# Nanobody recognition of an SCP2 domain-containing protein

The target is an SCP2 domain-containing protein: MNKRMVLGSDEYLSKFKEKINSDKEYAELASSVDDSYTLVLQSEPDKGIQETRVVGFEIKEGKMTDIWTGERETSFILSAPYRVWVDILLGKIGANRAFITRKLSIKGNMPRLLKTAKATDKLVTLLRELPTEFHGEYKSKSFG

The starting nanobody, numbered sequentially rather than by an antibody scheme: EVQLVESGGGLVQAGGSLRLSCVASGIDISDSLLAWYRQPPGNERDWVATIEGDNTDYADSVKGRFTVSRDNAKNTLYLQMNSLEPEDTATYYCWDFYNDIWGQGTLVTVSS

The predicted pose of the binder on its target:
């Protein structure tokens, strides 16, 4: 019986890493990437998202070499309210478009980040294949 | 040989309309994330509109007046600009985000 994994849980992060590392297209698109990323899912207490959640990961030569919860010093920091991350995972907005329209805040070397835009799009596509349970009022939008 | 070329700029009176075109050659824009930016004289380049698939987004300052569209058969991005105001005066650029290619720009001047 397949069960949904809670977004950002240890099981979710493990499956995320496994999913990325088994995909040949991602490996090709990300072959020149050597960067680390912090994702900040900002709280929305009025929506039942009581705390900000932070996850991070590292990509080298087309592979995710590490993934963790909590803050570390990373090449890039991507921040948005929890709702924006839900919209990205549901396909309501692409990650790249969220960045361009300023719904997703990014700190880091912008020219280098832009070169990885196709890899980012593929990564989000792969995440949408994971059965996902959201938190708070967004539980009704859970999928998989 | 890969390039984006804007056209359709010019001088127009306030309240008027213009349609900008951005023709791509050497690349296929049908599945790309495309955007219009503008650079007013003496200012930084500002985001105007974005299209990806059927999804469009607009800056607040142009919402309701500008419409972005794409004709995949002609490999062309468009910006329909209505109810033009003097503050819309700028050089307008198209950008293909995934291919990271900019056009050279087309000047739009809106007079009172």
């Amino acid at each position: 019986m397949n069960k949904r994994m809670v977004l950002g849980s240890d099981e979710y992060l493990s499956k995320f890493k496994e999913k990325i590392n088994s995909d040949k297209e991602y490996a090709e698109l990300a072959s020149s990437v050597d960067d680390s990323y912090t994702l900040v899912l900002q709280s929305e207490p009025d929506k039942g998202i009581q705390e900000t959640r932070v996850v991070g990961f590292e990509i080298k030569e087309g592979k995710m070499t590490d993934i963790w919860t909590g803050e570390r010093e990373t090449s890039f920091i991507l921040s948005a309210p929890y709702r924006v991350w839900v919209d990205i995972l549901l396909g309501k907005i692409g990650a790249n478009r969220a960045f361009i329209t300023r719904k997703l805040s990014i700190k880091g070397n912008m020219p280098r980040l832009l070169k990885t835009a196709k890899a980012t799009d593929k990564l989000v596509t792969l995440l949408r294949e994971l059965p996902t349970e959201f938190h708070g009022e967004y539980k009704s939008k859970s999928f998989g | 040989e890969v390039q984006l070329v804007e056209s359709g700029g010019g001088l127009v009176q306030a309240g008027g309309s213009l349609r900008l075109s951005c023709v791509a050659s050497g690349i296929d824009i049908s599945d790309s994330l495309l955007a219009w930016y503008r650079q007013p004289p003496g200012n930084e380049r500002d985001w105007v509109a974005t299209i990806e698939g059927d999804n469009t987004d607009y800056a607040d300052s142009v919402k309701g007046r500008f419409t972005v569209s794409r004709d995949n058969a002609k490999n062309t991005l468009y910006l329909q600009m209505n109810s033009l105001e003097p503050e819309d005066t700028a050089t307008y650029y198209c950008w293909d985000f995934y291919n990271d290619i900019w056009g050279q720009g087309t000047l739009v001047t809106v007079s009172s």

However plausible, the structures and binding effects below are computed, not measured.

Round 1. With D57->N/F97->I, predicted binding is greatly reduced. In the starting binder, D57 of CDR2 forms a salt bridge with target R97 and touches T101, while F97 of CDR3 lies against target N96, F99, I100, L114 and A117. The variant cannot be placed reliably; the lost charge, the lost ring or both may be responsible. The starting design remains the current lead.

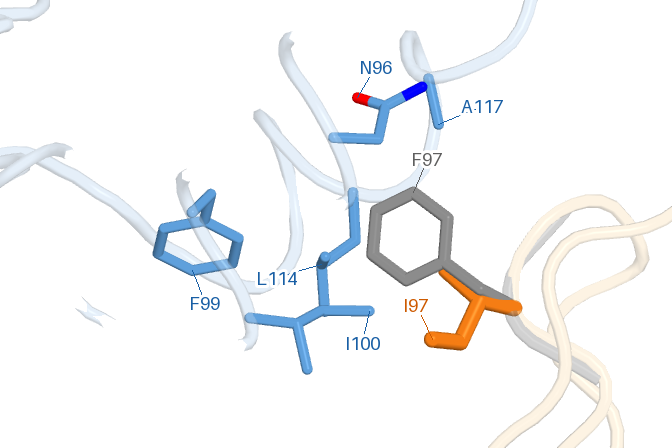
F97->I, laid onto the earlier pose near target N96, F99, I100, L114 and A117, with the old side chain gray, the new one orange and target residues blue. The close-ups each come from a single predicted structure, whose polar contacts are dashed; the text goes by what most predictions agree on, which may be fewer bonds.

Round 2. Y98->D is strongly disfavored by the calculation. The CDR3 tyrosine hydrogen-bonds to target N96 and rests on A117, whereas the variant has no dependable pose. A short, charged aspartate probably supplies neither the reach nor the packing surface of the ring.

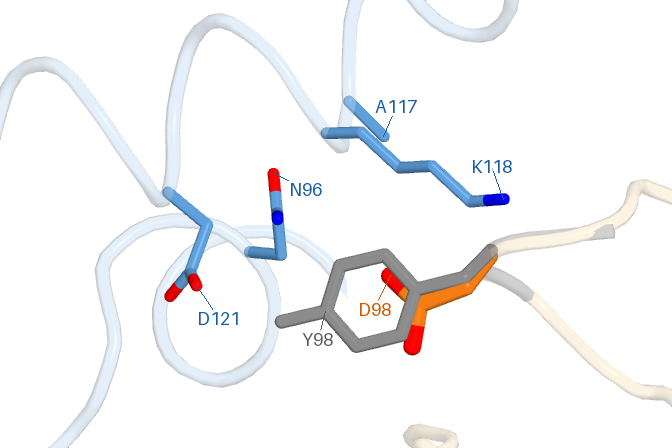
Y98->D, laid onto the earlier pose beside target N96, A117, K118 and D121.

Round 3. N55->A/W95->M makes predicted binding much stronger, and the variant becomes the current lead. Both positions give up contact: alanine only grazes target R97, where asparagine packed, and methionine keeps no steady contact in place of the tryptophan's with target I100 and L114. Elsewhere, binder D100 gains a salt bridge with target K115, and binder E52 meets target R97 as binder T50 leaves it. Binder F97 loses target N96 and A117. Smaller side chains may let the loops settle more favorably, but neither replacement can be credited alone.

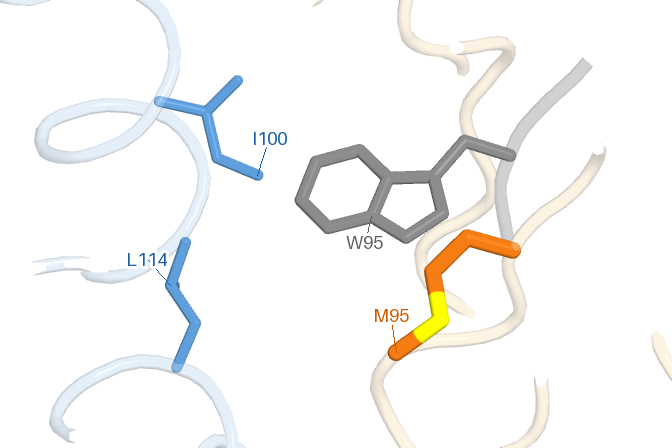
W95->M, with target I100 and L114.

Round 4. Predicted affinity falls steeply with L33->R/Y98->L. In the current lead, L33 of CDR1 sits against target N96 and R97, and binder Y98 now covers target A117, K118 and D121. No reliable pose emerges for the variant. Repulsion between the new arginine and target R97 is one possible cause, and loss of the tyrosine ring another.

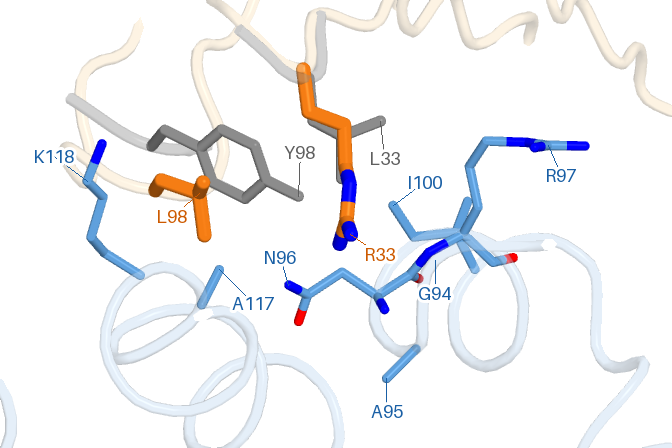
L33->R/Y98->L, laid onto the earlier pose near target N96, R97, I100, A117 and K118.

Round 5. D57->G/Y98->F underperforms in silico by a wide margin. Glycine gives up the salt bridge to target R97 and merely brushes I100; phenylalanine, lacking the hydroxyl, keeps target A117 and K118 but not D121. The binder shifts, moving its L33 and W47 from target N96, R97 and I100 toward M110, P111 and L114. The salt bridge may help hold it in register.

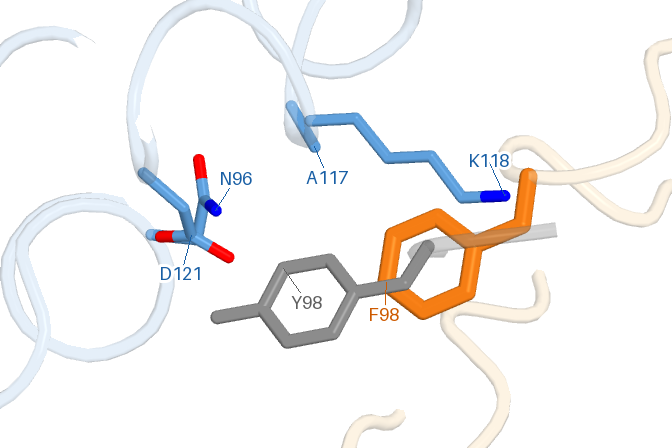
Y98->F, with target N96, A117, K118 and D121.

Round 6. D57->F leaves predicted binding far weaker. The aspartate's pairing with target R97 and contact with T101 give way to a complex that cannot be modelled with confidence. This single replacement suggests that hydrophobic bulk is no substitute for the carboxylate.

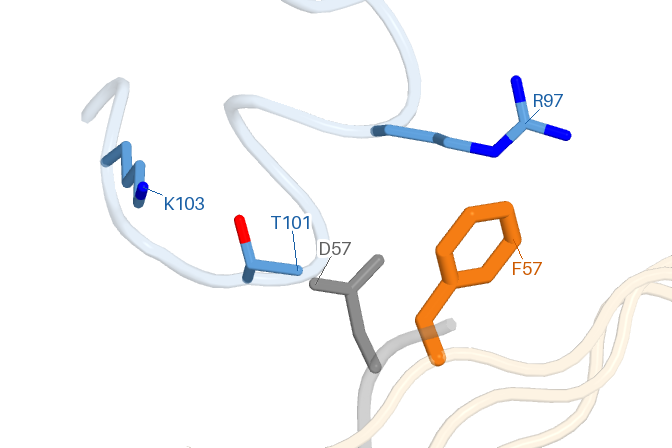
D57->F, with target R97, T101 and K103.

Round 7. The calculation strongly disfavors L33->P/D100->N. The pair removes both the leucine beside target N96 and R97 and the charge that pairs with target K115, and no trustworthy pose results. Proline may also distort CDR1, though the two replacements cannot be judged separately.

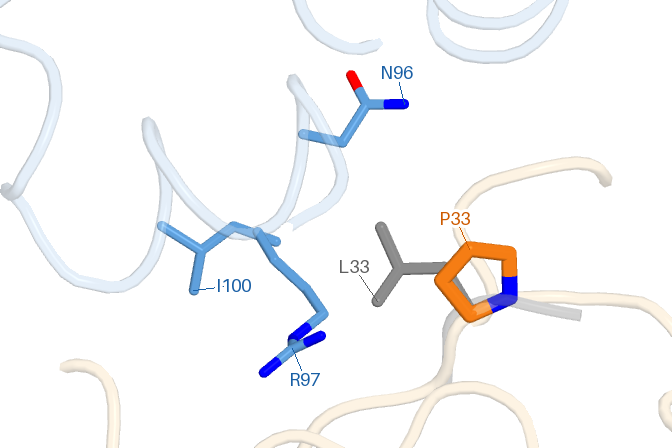
L33->P, with target N96, R97 and I100.

Round 8. With T50->V/A55->Y, predicted affinity falls sharply. Valine touches target I100, as threonine does in the current lead, and tyrosine leans on target R97, which alanine hardly reaches. That arginine now forms a salt bridge with binder E52 instead of D57 and loses binder L33. The bulky ring plausibly displaces it from a better arrangement, although the valine may contribute.

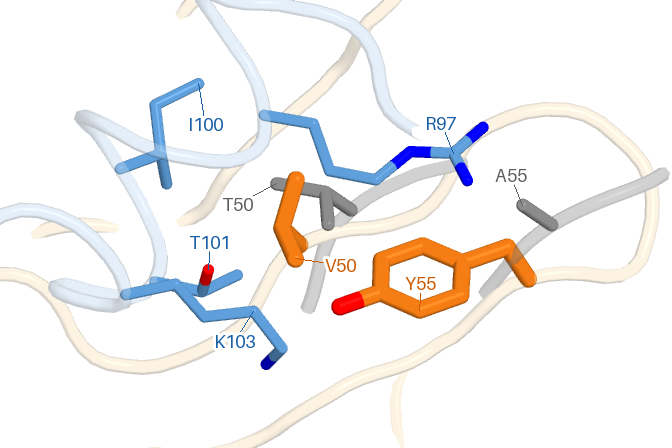
T50->V/A55->Y, with target R97, I100, T101 and K103.

Round 9. F97->I/D100->E reduces predicted binding. Isoleucine keeps target I100 but exchanges L114 for N96. Glutamate lies along target K115 to K118 and hydrogen-bonds to the backbone of A117 and K118, but the K115 salt bridge is gone. The pose shifts, and binder Y98 leaves target A117. The added contacts apparently do not repay those lost.

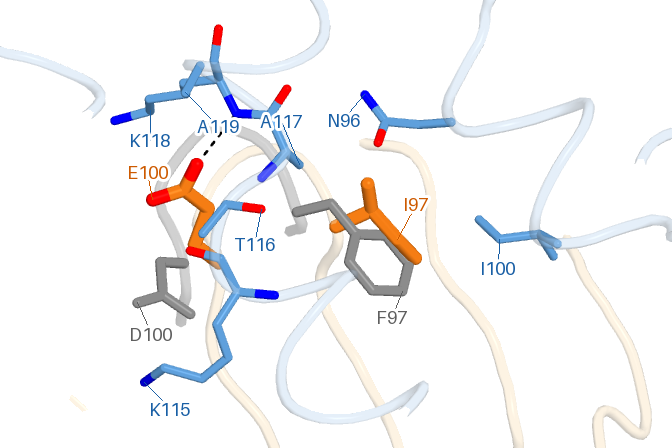
F97->I/D100->E, with target N96, I100, K115, A117 and K118.

Round 10. After E52->L, predicted binding is essentially unchanged. Glutamate touches target R97, whereas leucine also reaches N96 and I100. In a shifted pose, binder D54 forms a salt bridge with target R97, while binder L33 and W47 trade old partners for target L114 and P111. Gains and losses seem to cancel, and the replacement is not carried forward.

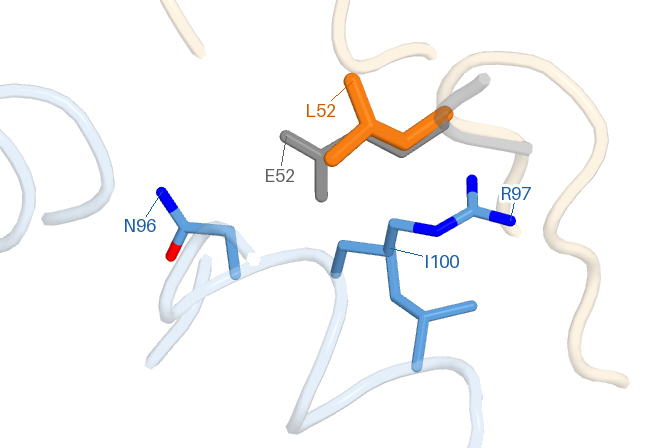
E52->L near target N96, R97 and I100, with the old binder laid onto the new pose.

Round 11. D57->S/F97->M gives weaker predicted binding. The binder adopts a different pose, in which serine has no salt bridge and only skims target I100, R102 and M110. Methionine keeps target L114 but leaves I100 for P111 and K115. As in round 5, a small neutral residue at 57 accompanies a displaced binder, though neither round isolates it.

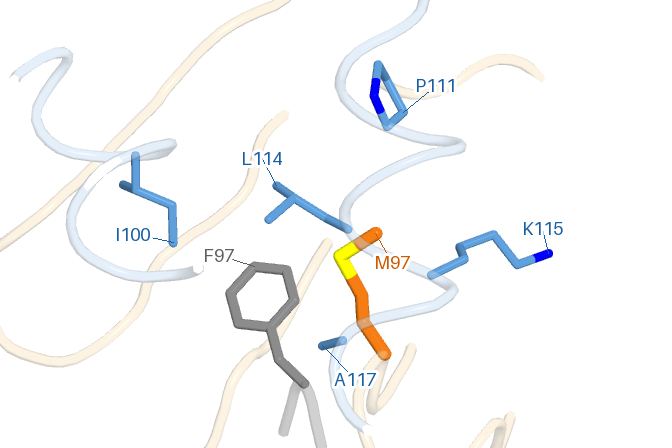
F97->M, with target I100, P111, L114, K115 and A117.

Round 12. With F97->H, predicted binding is improved, and this variant becomes the current lead. Histidine rests on target I100 and L114 just as phenylalanine does, so the contacts do not explain the gain. A smaller, more polar ring may suit a hydrophobic patch with polar surroundings.

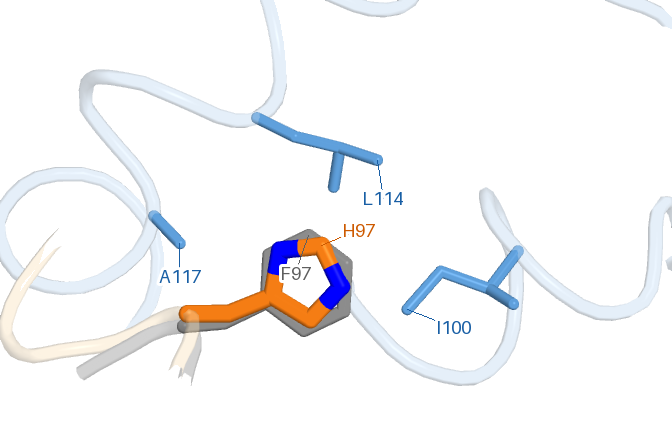
F97->H, with target I100, L114 and A117.

Round 13. D57->H/H97->Y underperforms severely in silico. The pair removes the acid facing target R97 and enlarges the ring on target I100 and L114, leaving the pose uncertain. Loss of the charge could suffice, so little can be concluded about tyrosine at 97.

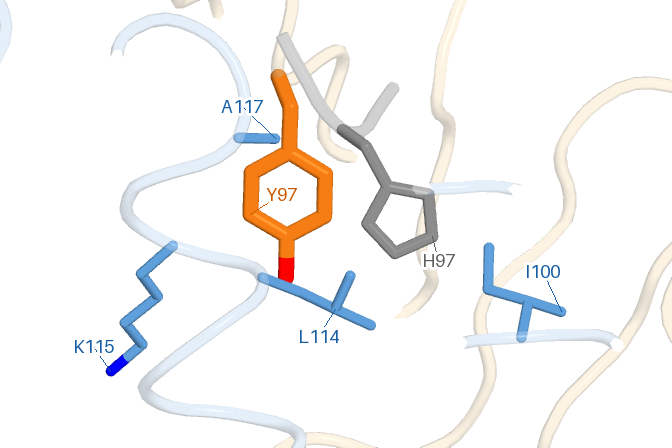
H97->Y, with target I100, L114, K115 and A117.

Round 14. Predicted affinity falls with Y98->Q. Glutamine hydrogen-bonds to target D121, and binder L33 gains target I100, but the tyrosine's packing across target A117, K118 and D121 disappears. A broad ring against this helix appears to be worth more than the new hydrogen bond.

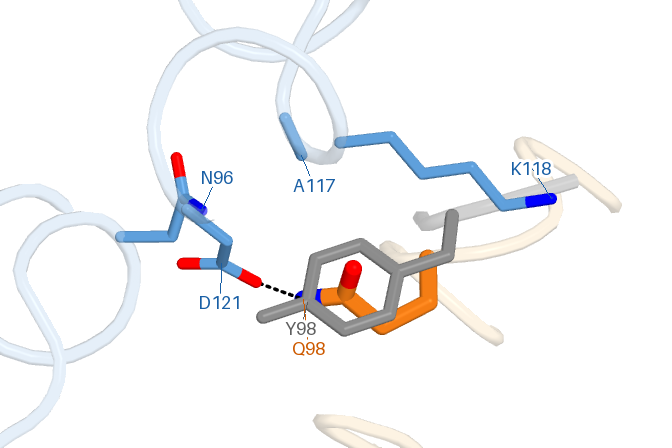
Y98->Q, with target N96, A117, K118 and D121.

Round 15. E52->F/H97->F is disfavored by the calculation. Phenylalanine at 52 removes a negative charge near target D121 and spreads from target R97 onto N96 and I100. The pose is different, however, and binder residue 97 touches target L114 and K115 rather than I100 and L114. Undoing the replacement of round 12 may account for the decline.

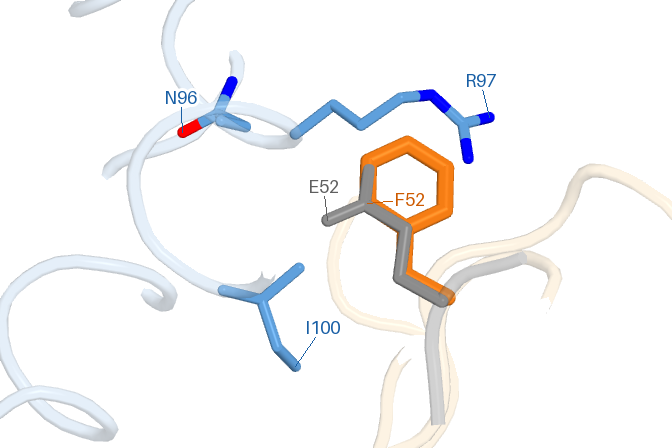
E52->F near target N96, R97 and I100, with the old binder laid onto the new pose.

Round 16. Predicted binding is weaker with D57->E. Glutamate preserves both the salt bridge to target R97 and the contact with T101, and binder E52 turns its packing against that arginine into a salt bridge. These contacts do not explain the loss; the longer, more flexible side chain may simply fit less well.

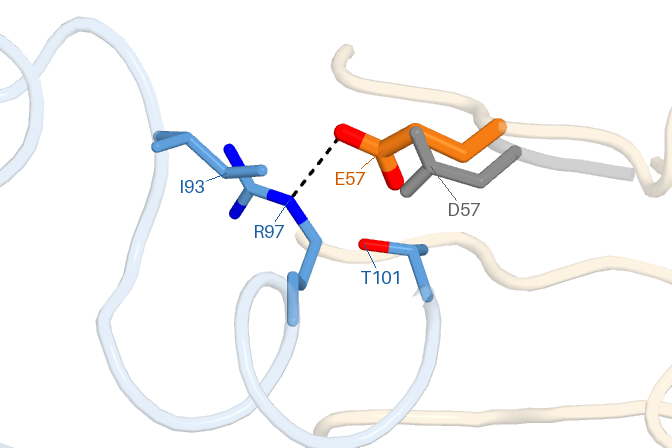
D57->E, with target I93, R97 and T101.

Round 17. D57->N greatly reduces predicted binding. Asparagine is close to aspartate in size and shape but cannot form a salt bridge with target R97, and the variant has no reliable pose. This points to the charge itself, and suggests that the same replacement could explain round 1.

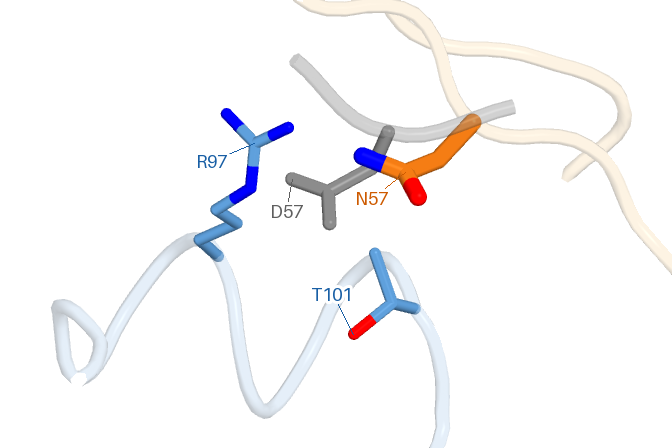
D57->N, with target R97 and T101.

The best design overall carries N55->A/W95->M/F97->H, has a confidently modelled interface and far outperforms the start in silico: EVQLVESGGGLVQAGGSLRLSCVASGIDISDSLLAWYRQPPGNERDWVATIEGDATDYADSVKGRFTVSRDNAKNTLYLQMNSLEPEDTATYYCMDHYNDIWGQGTLVTVSS

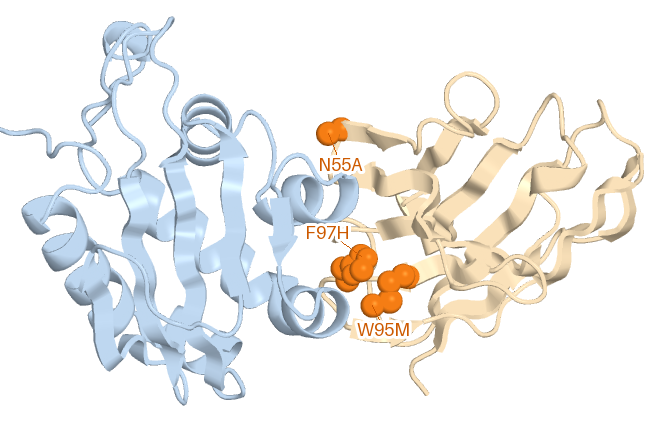
The whole final complex, with the target pale blue, the binder pale orange and side chains that differ from the start as orange spheres.

Against this target, the predictions favor a binder that pairs acids with target R97 and K115 while covering I100 and L114. The clearest preference is for aspartate at binder position 57, facing target R97: glutamate is disfavored, as is every variant without an acid there. Binder D100 supplies the salt bridge to target K115, although its value is less certain because it is only ever replaced alongside another residue.

For packing, the predictions favor histidine over phenylalanine at binder position 97, on target I100 and L114, and tyrosine at 98, along target A117, K118 and D121. Binder L33, W47 and T50 complete the surface over target N96, R97, I100 and T101. Alanine at 55 and methionine at 95 are favored as a pair despite making little contact, and position 52 accepts leucine about as well as glutamate. The changes to avoid are neutralizing 57, exchanging the ring at 98 for a smaller polar side chain and, more tentatively, placing bulk at 55 or arginine or proline at 33.